Interviewer: The target is a Bacillus core-binding (CB) domain-containing protein: MDFKTWLKNEGKREQTIQVYVRSVRQFMEWLQISHERNWNPNEISAKVIHEWIHHMQTIEKVAKPTINKRIASLKVYWSYLIEQRIAIYDPTKKIKIKRISRLEDTPRWLNDMEQVKLLNLIRREENEWKRKRNMAMVRLMLQAGLRISEVVNLEI

The starting antibody Fv, numbered sequentially along each chain, is: VH: QVQLVQSGAEVKKPGASVKVSCKASGYIFEPLVIHWVRQAPGQGLEWVGWINLDENKTFYAQKFRGRVTMTRDTSISTAYMELSRLRSDDTAVYYCARYVIPEDGGGGWLDPWGRGTLVTVSS VL: QAVLTQPPSVSGAPGQRVTISCTGSSSNTVNFKYIHWYQQLPGTAPKLLIYENNKRPSGVPDRFSGSKSGTSASLAITGLQAEDEADYYCQSFDTNLLITVFGGGTQLTVL

Computed backbone of the complex, before any changes:
């Protein structure tokens, strides 16, 4: 069973599937250029993935949210490889997605009143375009169950 | 720095089952994959299979499929190998060993090994 | 399936050099990138001796060395000592089939 079909069977939406498939393709292309060999998942170490992360940070200068999304996509890909018994181990397991929040030491979920207060604060923005953009973004993140620290540290 | 401590010797009759344990101790930075390897008296090493304790995934040598079951208890970092319908030719020392992933990729090696568990199957 | 072939036995006098071969003999030998070696002293578990063809773990004397050329690997022991009398196994992991393959083992006798 290929990865795309497996993602559909797991109930993933087409947009999410395309993000995962593209991110994996980007890794494979980088791997081909950097290591000059045929791809084998059991020959990929955590060190190789850290090299890719470093390359994205320093050479391509990819934004941190995009790097995090690509790492998350690789983690999903290795879950598939493990499930299909194509891989013996997951080299992404201990690779951490960097968080840009000093509030993570005391994480908690926003309660309903805190959400209302946050949305009311955003409604006070005088610029209509910024207010609508900020409101849409925060509503999406709150619907996804993001913590206060994750919402506060998002760049708009 | 990882150590593998195996359960004690077992004596079994033909047709019975045996369950051997392998407890990993020490600071584990990597995914924990345990290989089981047996050695009959005077014979070489024979690979039985592996278990990935983090993902709870197993892979068995074809010879043992249908008779071997590998399980884990992550709360105590312990792998188990159960062999059923024992025969006299299952008499062997059963080793567990940690699979080590090469930094540059490729096929890994086994380090450390447990001391082994002697399983004797006799009538 | 992949098979790793070792001589059943080798011998040498103290101070001499011996080699133990490990040769792949199946259509899957192309997946045979790394050979690892283990020493098994009588009554003990195998112990890692050489990894990744030619690397020594800490505590293994430099008189033990490994090499690999194509589908053939070799363990060399120089300055042979009585305590080297043991069984030696080569091992690979087939990264496509997800199986561990051992050689049949080589019994080293020190004369």
């Amino acid at each position: 069973m290929d990865f795309k079909t497996w993602l559909k069977n797991e109930g993933k939406r087409e947009q999410t599937i395309q993000v995962y498939v593209r991110s994996v393709r980007q890794f494979m292309e980088w791997l081909q250029i950097s290591h000059e060999r045929n791809w084998n998942p059991n020959e990929i170490s955590a060190k190789v993935i850290h090299e890719w992360i470093h390359h994205m940070q320093t050479i391509e200068k990819v934004a941190k949210p995009t790097i995090n999304k690509r790492i998350a996509s690789l983690k999903v890909y290795w879950s598939y490889l493990i499930e299909q018994r194509i891989a013996i181990y997951d080299p992404t397991k201990k690779i951490k997605i960097k968080r840009i929040s000093r509030l993570e030491d005391t994480p908690r979920w926003l309660n309903d009143m805190e959400q209302v207060k946050l949305l009311n604060l955003i409604r006070r923005e005088e610029n209509e375009w910024k207010r609508k953009r900020n409101m849409a973004m925060v509503r999406l993140m709150l619907q996804a169950g993001l913590r206060i620290s994750e919402v506060v540290n998002l760049e708009i | 720095q990882v150590q593998l401590v195996q359960s004690g010797a077992e004596v079994k009759k033909p047709g019975a089952s045996v369950k051997v344990s392998c407890k990993a101790s020490g600071y584990i930075f990597e995914p924990l994959v345990i290989h089981w390897v047996r050695q009959a008296p005077g014979q070489g090493l024979e690979w039985v299979g592996w278990i990935n304790l983090d993902e709870n995934k197993t892979f068995y040598a074809q010879k043992f499929r249908g008779r071997v079951t590998m399980t884990r208890d992550t709360s105590i970092s312990t792998a188990y190998m159960e062999l059923s319908r024992l025969r006299s030719d299952d008499t062997a020392v059963y080793y567990c060993a940690r699979y080590v992933i090469p930094e540059d990729g490729g096929g890994g090696w086994l380090d450390p090994w447990g001391r082994g568990t002697l399983v004797t199957v006799s009538s | 399936q992949a098979v790793l072939t070792q001589p059943p036995s080798v011998s040498g006098a103290p101070g001499q050099r011996v080699t133990i071969s490990c040769t792949g003999s199946s259509s899957n030998t192309v997946n045979f990138k790394y050979i690892h070696w283990y020493q098994q002293l009588p009554g003990t578990a195998p112990k890692l001796l050489i990894y990744e063809n030619n690397k020594r773990p800490s505590g293994v004397p430099d008189r033990f060395s490994g090499s690999k050329s194509g589908t053939s690997a070799s363990l060399a022991i120089t300055g042979l000592q009585a305590e080297d009398e043991a069984d030696y196994y080569c091992q690979s992991f087939d990264t496509n089939l997800l199986i561990t393959v051992f050689g049949g083992g080589t019994q080293l006798t020190v004369l």

Designer: All structures and binding outcomes here are computed, not measured.

Interviewer: Light-chain F93 in CDR-L3 rests against target I88. Is F93I worth making?

Designer: Probably not; binding is predicted to fall. No reliable pose emerges, but isoleucine may lack the ring's reach.

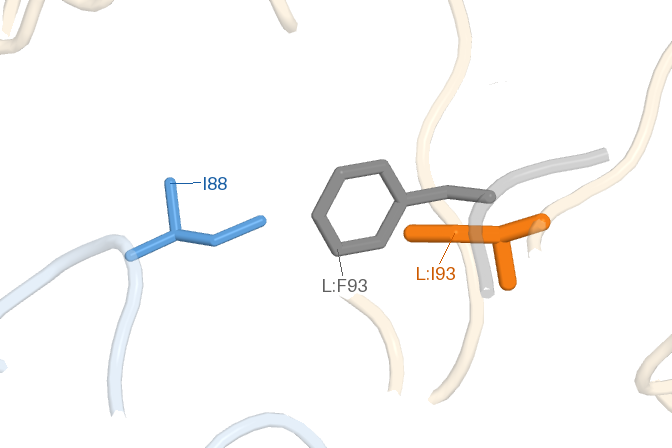
Light-chain F93I near target I88, with the old side chain gray, the new one orange and target residues blue. Only one of the repeated predictions is pictured each time, with dashes for its possible hydrogen bonds; the text counts only contacts that most of the models share.

Interviewer: Light-chain T95 hydrogen-bonds with target N40, N42 and E43. Would T95F leave binding unaffected?

Designer: No, predicted binding drops. The pose is uncertain, though losing threonine's hydroxyl plausibly hurts at this polar patch.

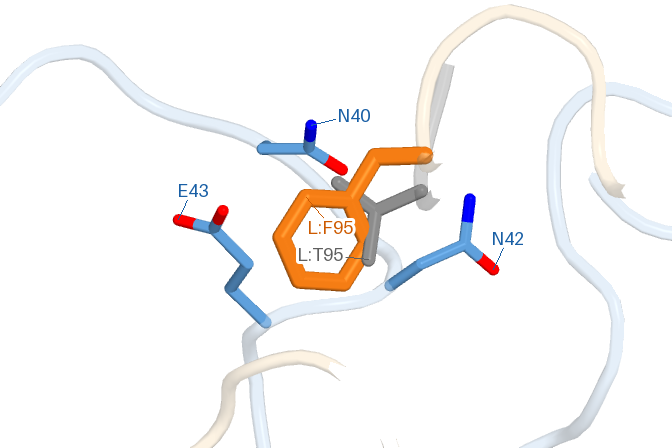
Light-chain T95F, overlaid on the parent's pose, with target N40, N42 and E43.

Interviewer: Light-chain D94 has no stable target contact. Would D94N disrupt binding?

Designer: No, modelled binding looks undisturbed. Asparagine makes no lasting contact either, so the charge seems unimportant. The parent stays.

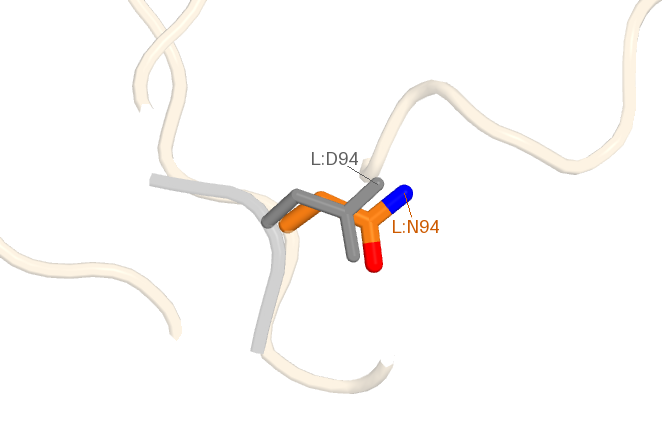
Light-chain D94N, with no target residue nearby.

Interviewer: Heavy-chain V33 in CDR-H1 touches target I88. Would V33I be worth keeping?

Designer: Yes, predicted binding improves, and this variant becomes the parent. Isoleucine still meets target I88, and its extra carbon probably fills out that hydrophobic contact.

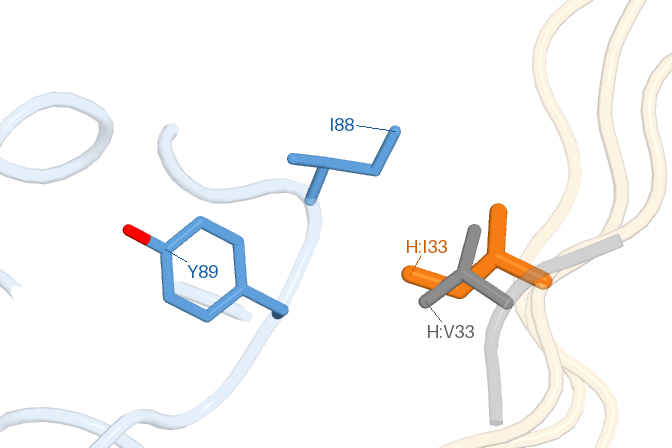
Heavy-chain V33I with target I88 and Y89.

Interviewer: Heavy-chain E55 in CDR-H2 touches target I82 and forms a salt bridge with K93, but lies near the target's negative D90. Does E55V make the binder less effective?

Designer: No, it is predicted to be about equally effective, so the parent stays. Valine keeps only the contact with target I82; losing both attraction and repulsion may balance out.

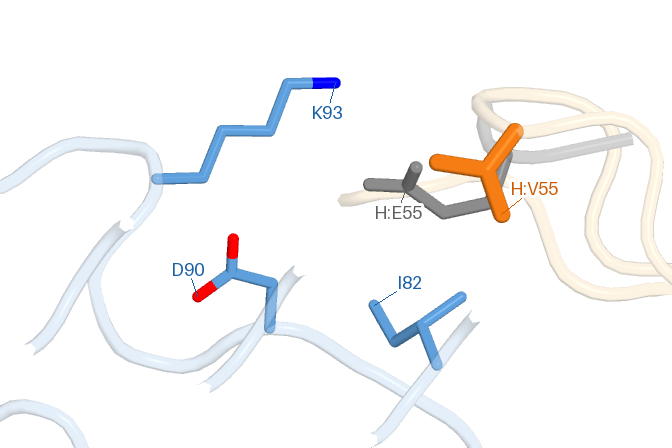
Heavy-chain E55V with target I82, D90 and K93.

Interviewer: Heavy-chain I101 in CDR-H3 leans on target Y89. How would I101F change the interaction?

Designer: It is predicted to weaken it greatly. The variant has no dependable pose; perhaps the rigid ring cannot fit there.

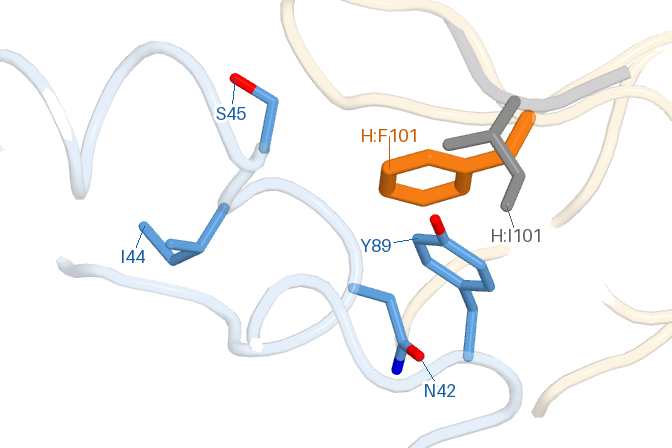
Heavy-chain I101F with target N42, I44, S45 and Y89.

Interviewer: Light-chain L98 in CDR-L3 sits against target I86. Is L98W worth it?

Designer: Probably not; binding is predicted to fall sharply. The binder's placement becomes uncertain, and tryptophan may simply be too bulky.

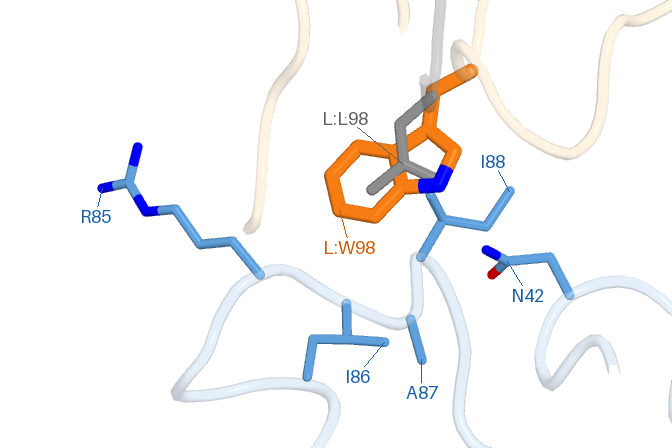
Light-chain L98W with target N42 and R85 through I88.

Interviewer: Heavy-chain E55 still sits by target I82, D90 and K93. Is it true that E55Y would leave binding unaffected?

Designer: No, predicted binding rises, giving a new parent. Tyrosine lies against target I82 and D90 and hydrogen-bonds to the latter. Valine also removes the charge, without a gain, so the ring and hydroxyl probably make the difference.

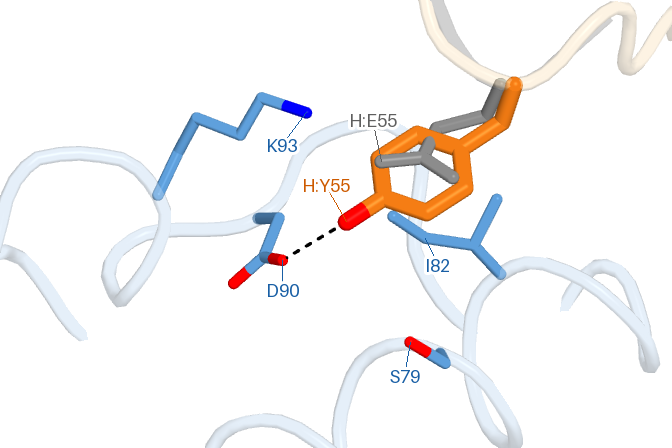
Heavy-chain E55Y, with the old binder overlaid on the new pose, near target I82, D90 and K93.

Interviewer: Heavy-chain E30 in CDR-H1 has no stable contact, while light-chain N96 hydrogen-bonds to target N40. Would heavy-chain E30T + light-chain N96Y disrupt binding?

Designer: No, computed binding is about the same, and neither edit is kept. Threonine grazes target K94, while tyrosine trades the bond to target N40 for packing. Both edits could be neutral, or they could cancel.

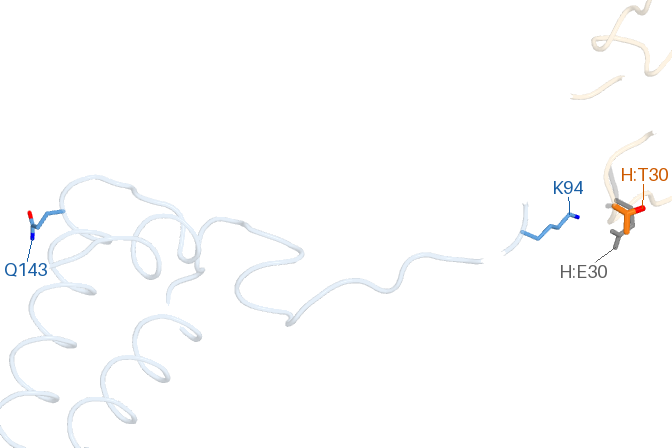
Heavy-chain E30T with target K94 and Q143.

Interviewer: At that same unengaged heavy-chain position, would E30D be worth keeping?

Designer: Not especially; predicted binding hardly changes, so the parent stays. Aspartate only brushes target K94, probably too lightly to matter.

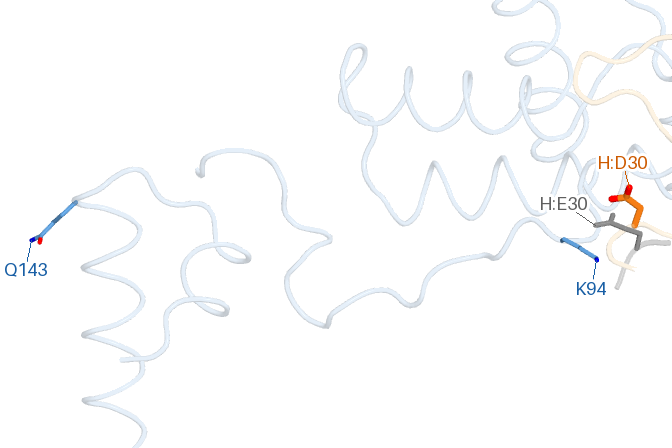
Heavy-chain E30D with target K94 and Q143.

Interviewer: Does heavy-chain E30Y, replacing the same glutamate, make the binder less effective?

Designer: No, it is predicted to be more effective and becomes the parent. Tyrosine contacts target D90, K93 and K94 and hydrogen-bonds to the D90 backbone. Its long aromatic side chain apparently covers surface that the others cannot.

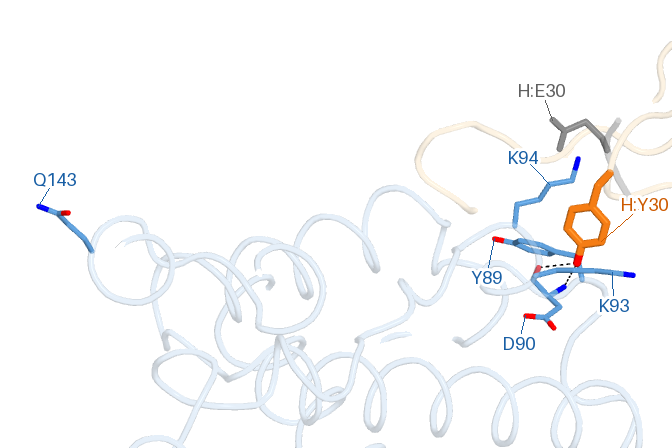
Heavy-chain E30Y with target D90, K93 and K94.

Interviewer: Heavy-chain W50 in CDR-H2 presses on target I88. How would W50Y change the interaction?

Designer: It would weaken it severely, by prediction. Tyrosine still touches target I88. Heavy-chain Y55 gains contact with target S79 but loses one with K93, and heavy-chain Y30 loses its bond to target D90. The larger tryptophan ring may hold the binder in position for those neighbouring contacts.

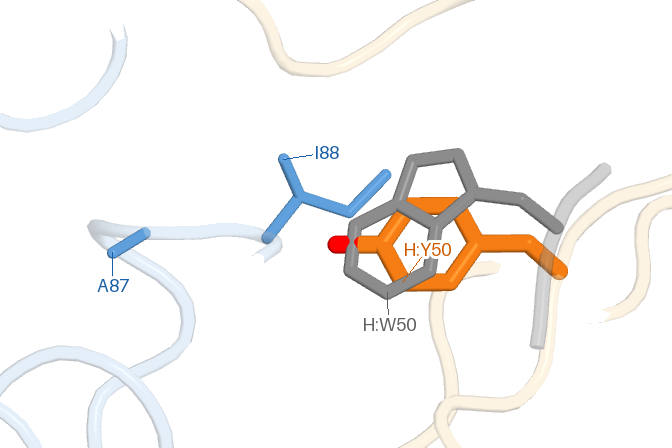
Heavy-chain W50Y with target A87 and I88.

Interviewer: Heavy-chain K57 in CDR-H2 touches target I82 and forms a salt bridge with E83, but lies near the target's positive R85. Light-chain D94 remains unengaged. Is heavy-chain K57N + light-chain D94G worth it?

Designer: Probably, yes. A gain is predicted, and both edits enter the parent. Asparagine hydrogen-bonds to the backbone of target A87 and I88, while glycine makes no stable contact.

The pose also shifts. Heavy-chain E103 meets target K47, and target E43 gains a backbone hydrogen bond with heavy-chain G106 and a salt bridge with light-chain K33. Heavy-chain Y30 loses its hydrogen bond and its packing against target K93 and K94. The new bonds and relief from repulsion may explain the gain, but neither edit can be credited alone.

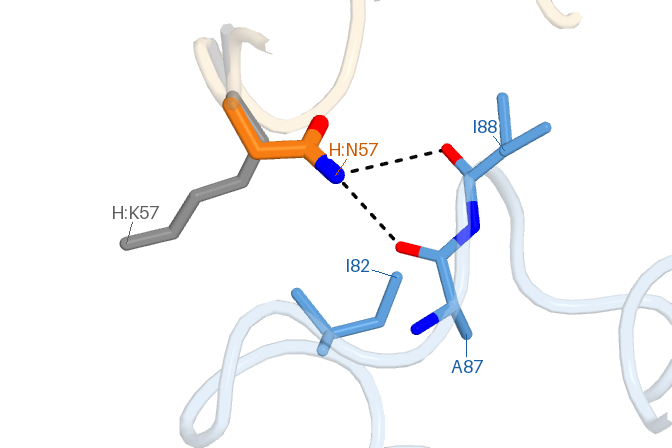
Heavy-chain K57N, with the old binder overlaid on the new pose, near target I82, A87 and I88.

Interviewer: Heavy-chain G106 in CDR-H3 now bonds backbone to backbone with target E43. Would G106W leave binding unaffected?

Designer: No, predicted binding drops steeply. Tryptophan lies against target R37 and E43, but the backbone bond disappears. Target E43 also loses its bonds to light-chain K33 and Y34, and heavy-chain E103 leaves target K47. The added bulk probably pries this region apart.

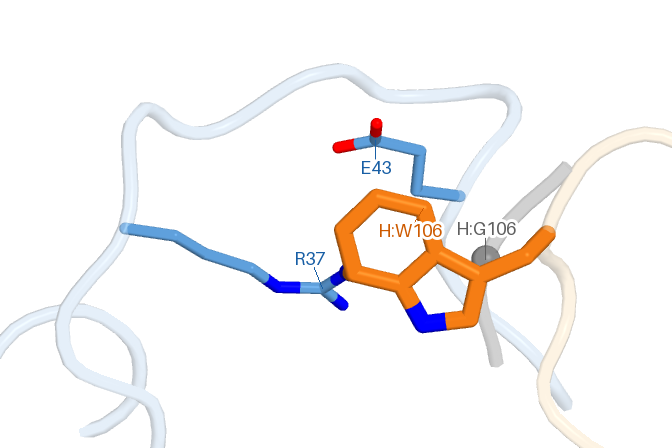
Heavy-chain G106W with target R37 and E43.

Interviewer: Heavy-chain Y55 rests on target I82 and D90, and heavy-chain G106 has that backbone bond. Would Y55T + G106T disrupt binding?

Designer: Yes, severe disruption is predicted, with no trustworthy pose. Losing the ring, crowding the glycine site or both could be responsible.

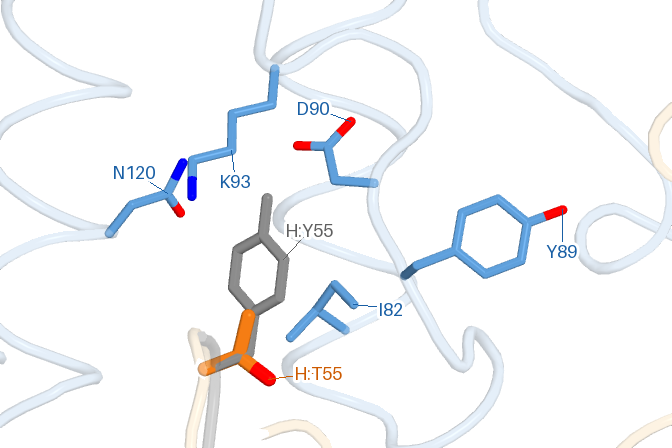
Heavy-chain Y55T, overlaid on the parent's pose, with target I82, D90 and K93.

Interviewer: Light-chain N96 in CDR-L3 now makes a backbone hydrogen bond with target N42. Would N96D be worth keeping?

Designer: Not especially; little change in binding is expected, and the parent stays. The bond persists, presumably because it depends little on the side chain.

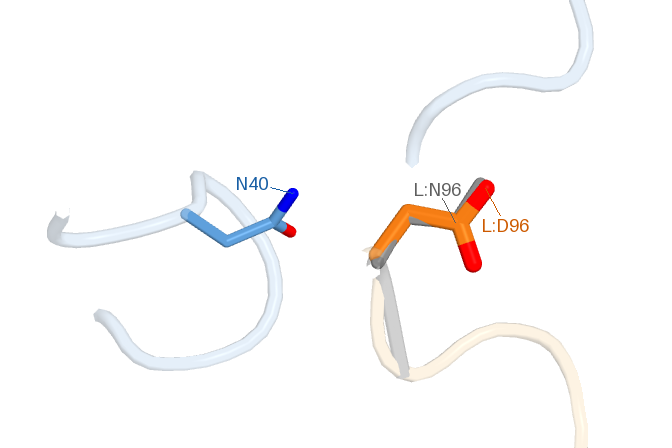
Light-chain N96D with target N40.

Interviewer: Which design comes out best?

Designer: The one carrying heavy-chain E30Y + V33I + E55Y + K57N and light-chain D94G. It is predicted to bind far better than the start, with a confidently modelled interface: VH: QVQLVQSGAEVKKPGASVKVSCKASGYIFYPLIIHWVRQAPGQGLEWVGWINLDYNNTFYAQKFRGRVTMTRDTSISTAYMELSRLRSDDTAVYYCARYVIPEDGGGGWLDPWGRGTLVTVSS VL: QAVLTQPPSVSGAPGQRVTISCTGSSSNTVNFKYIHWYQQLPGTAPKLLIYENNKRPSGVPDRFSGSKSGTSASLAITGLQAEDEADYYCQSFGTNLLITVFGGGTQLTVL

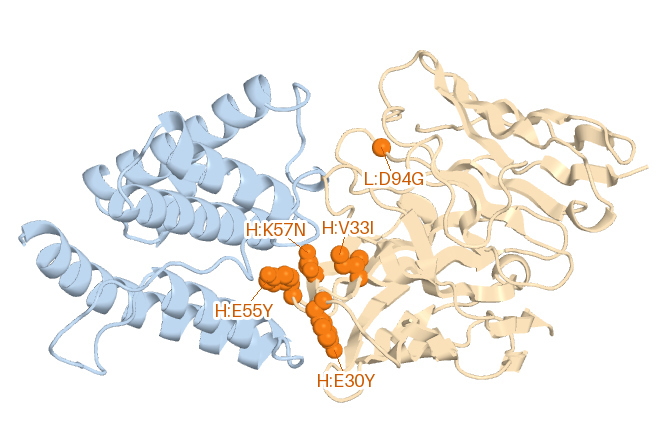
The final complex, with the target pale blue, the binder pale orange and the changed side chains as orange spheres.

Interviewer: What does this target want from a binder?

Designer: The predictions favor snug hydrophobic packing around target I88 and Y89, supplied by heavy-chain I33, W50 and I101 and light-chain L98. They favor tyrosine at heavy-chain 55, against target I82 and D90, and at heavy-chain 30, although that residue's contacts fade after the pose shifts.

Around this core, they favor asparagines at heavy-chain 52 and 57 bonding to the target's backbone. Glycine at heavy-chain 106 and light-chain K33 and Y34 engage target E43, while acidic heavy-chain D104 pairs with target K47.

They argue against bulky aromatics at heavy-chain 101 and 106 or light-chain 95 and 98, and against shrinking heavy-chain W50 or light-chain F93. Added size seems useful only where there is room for it and target surface within reach.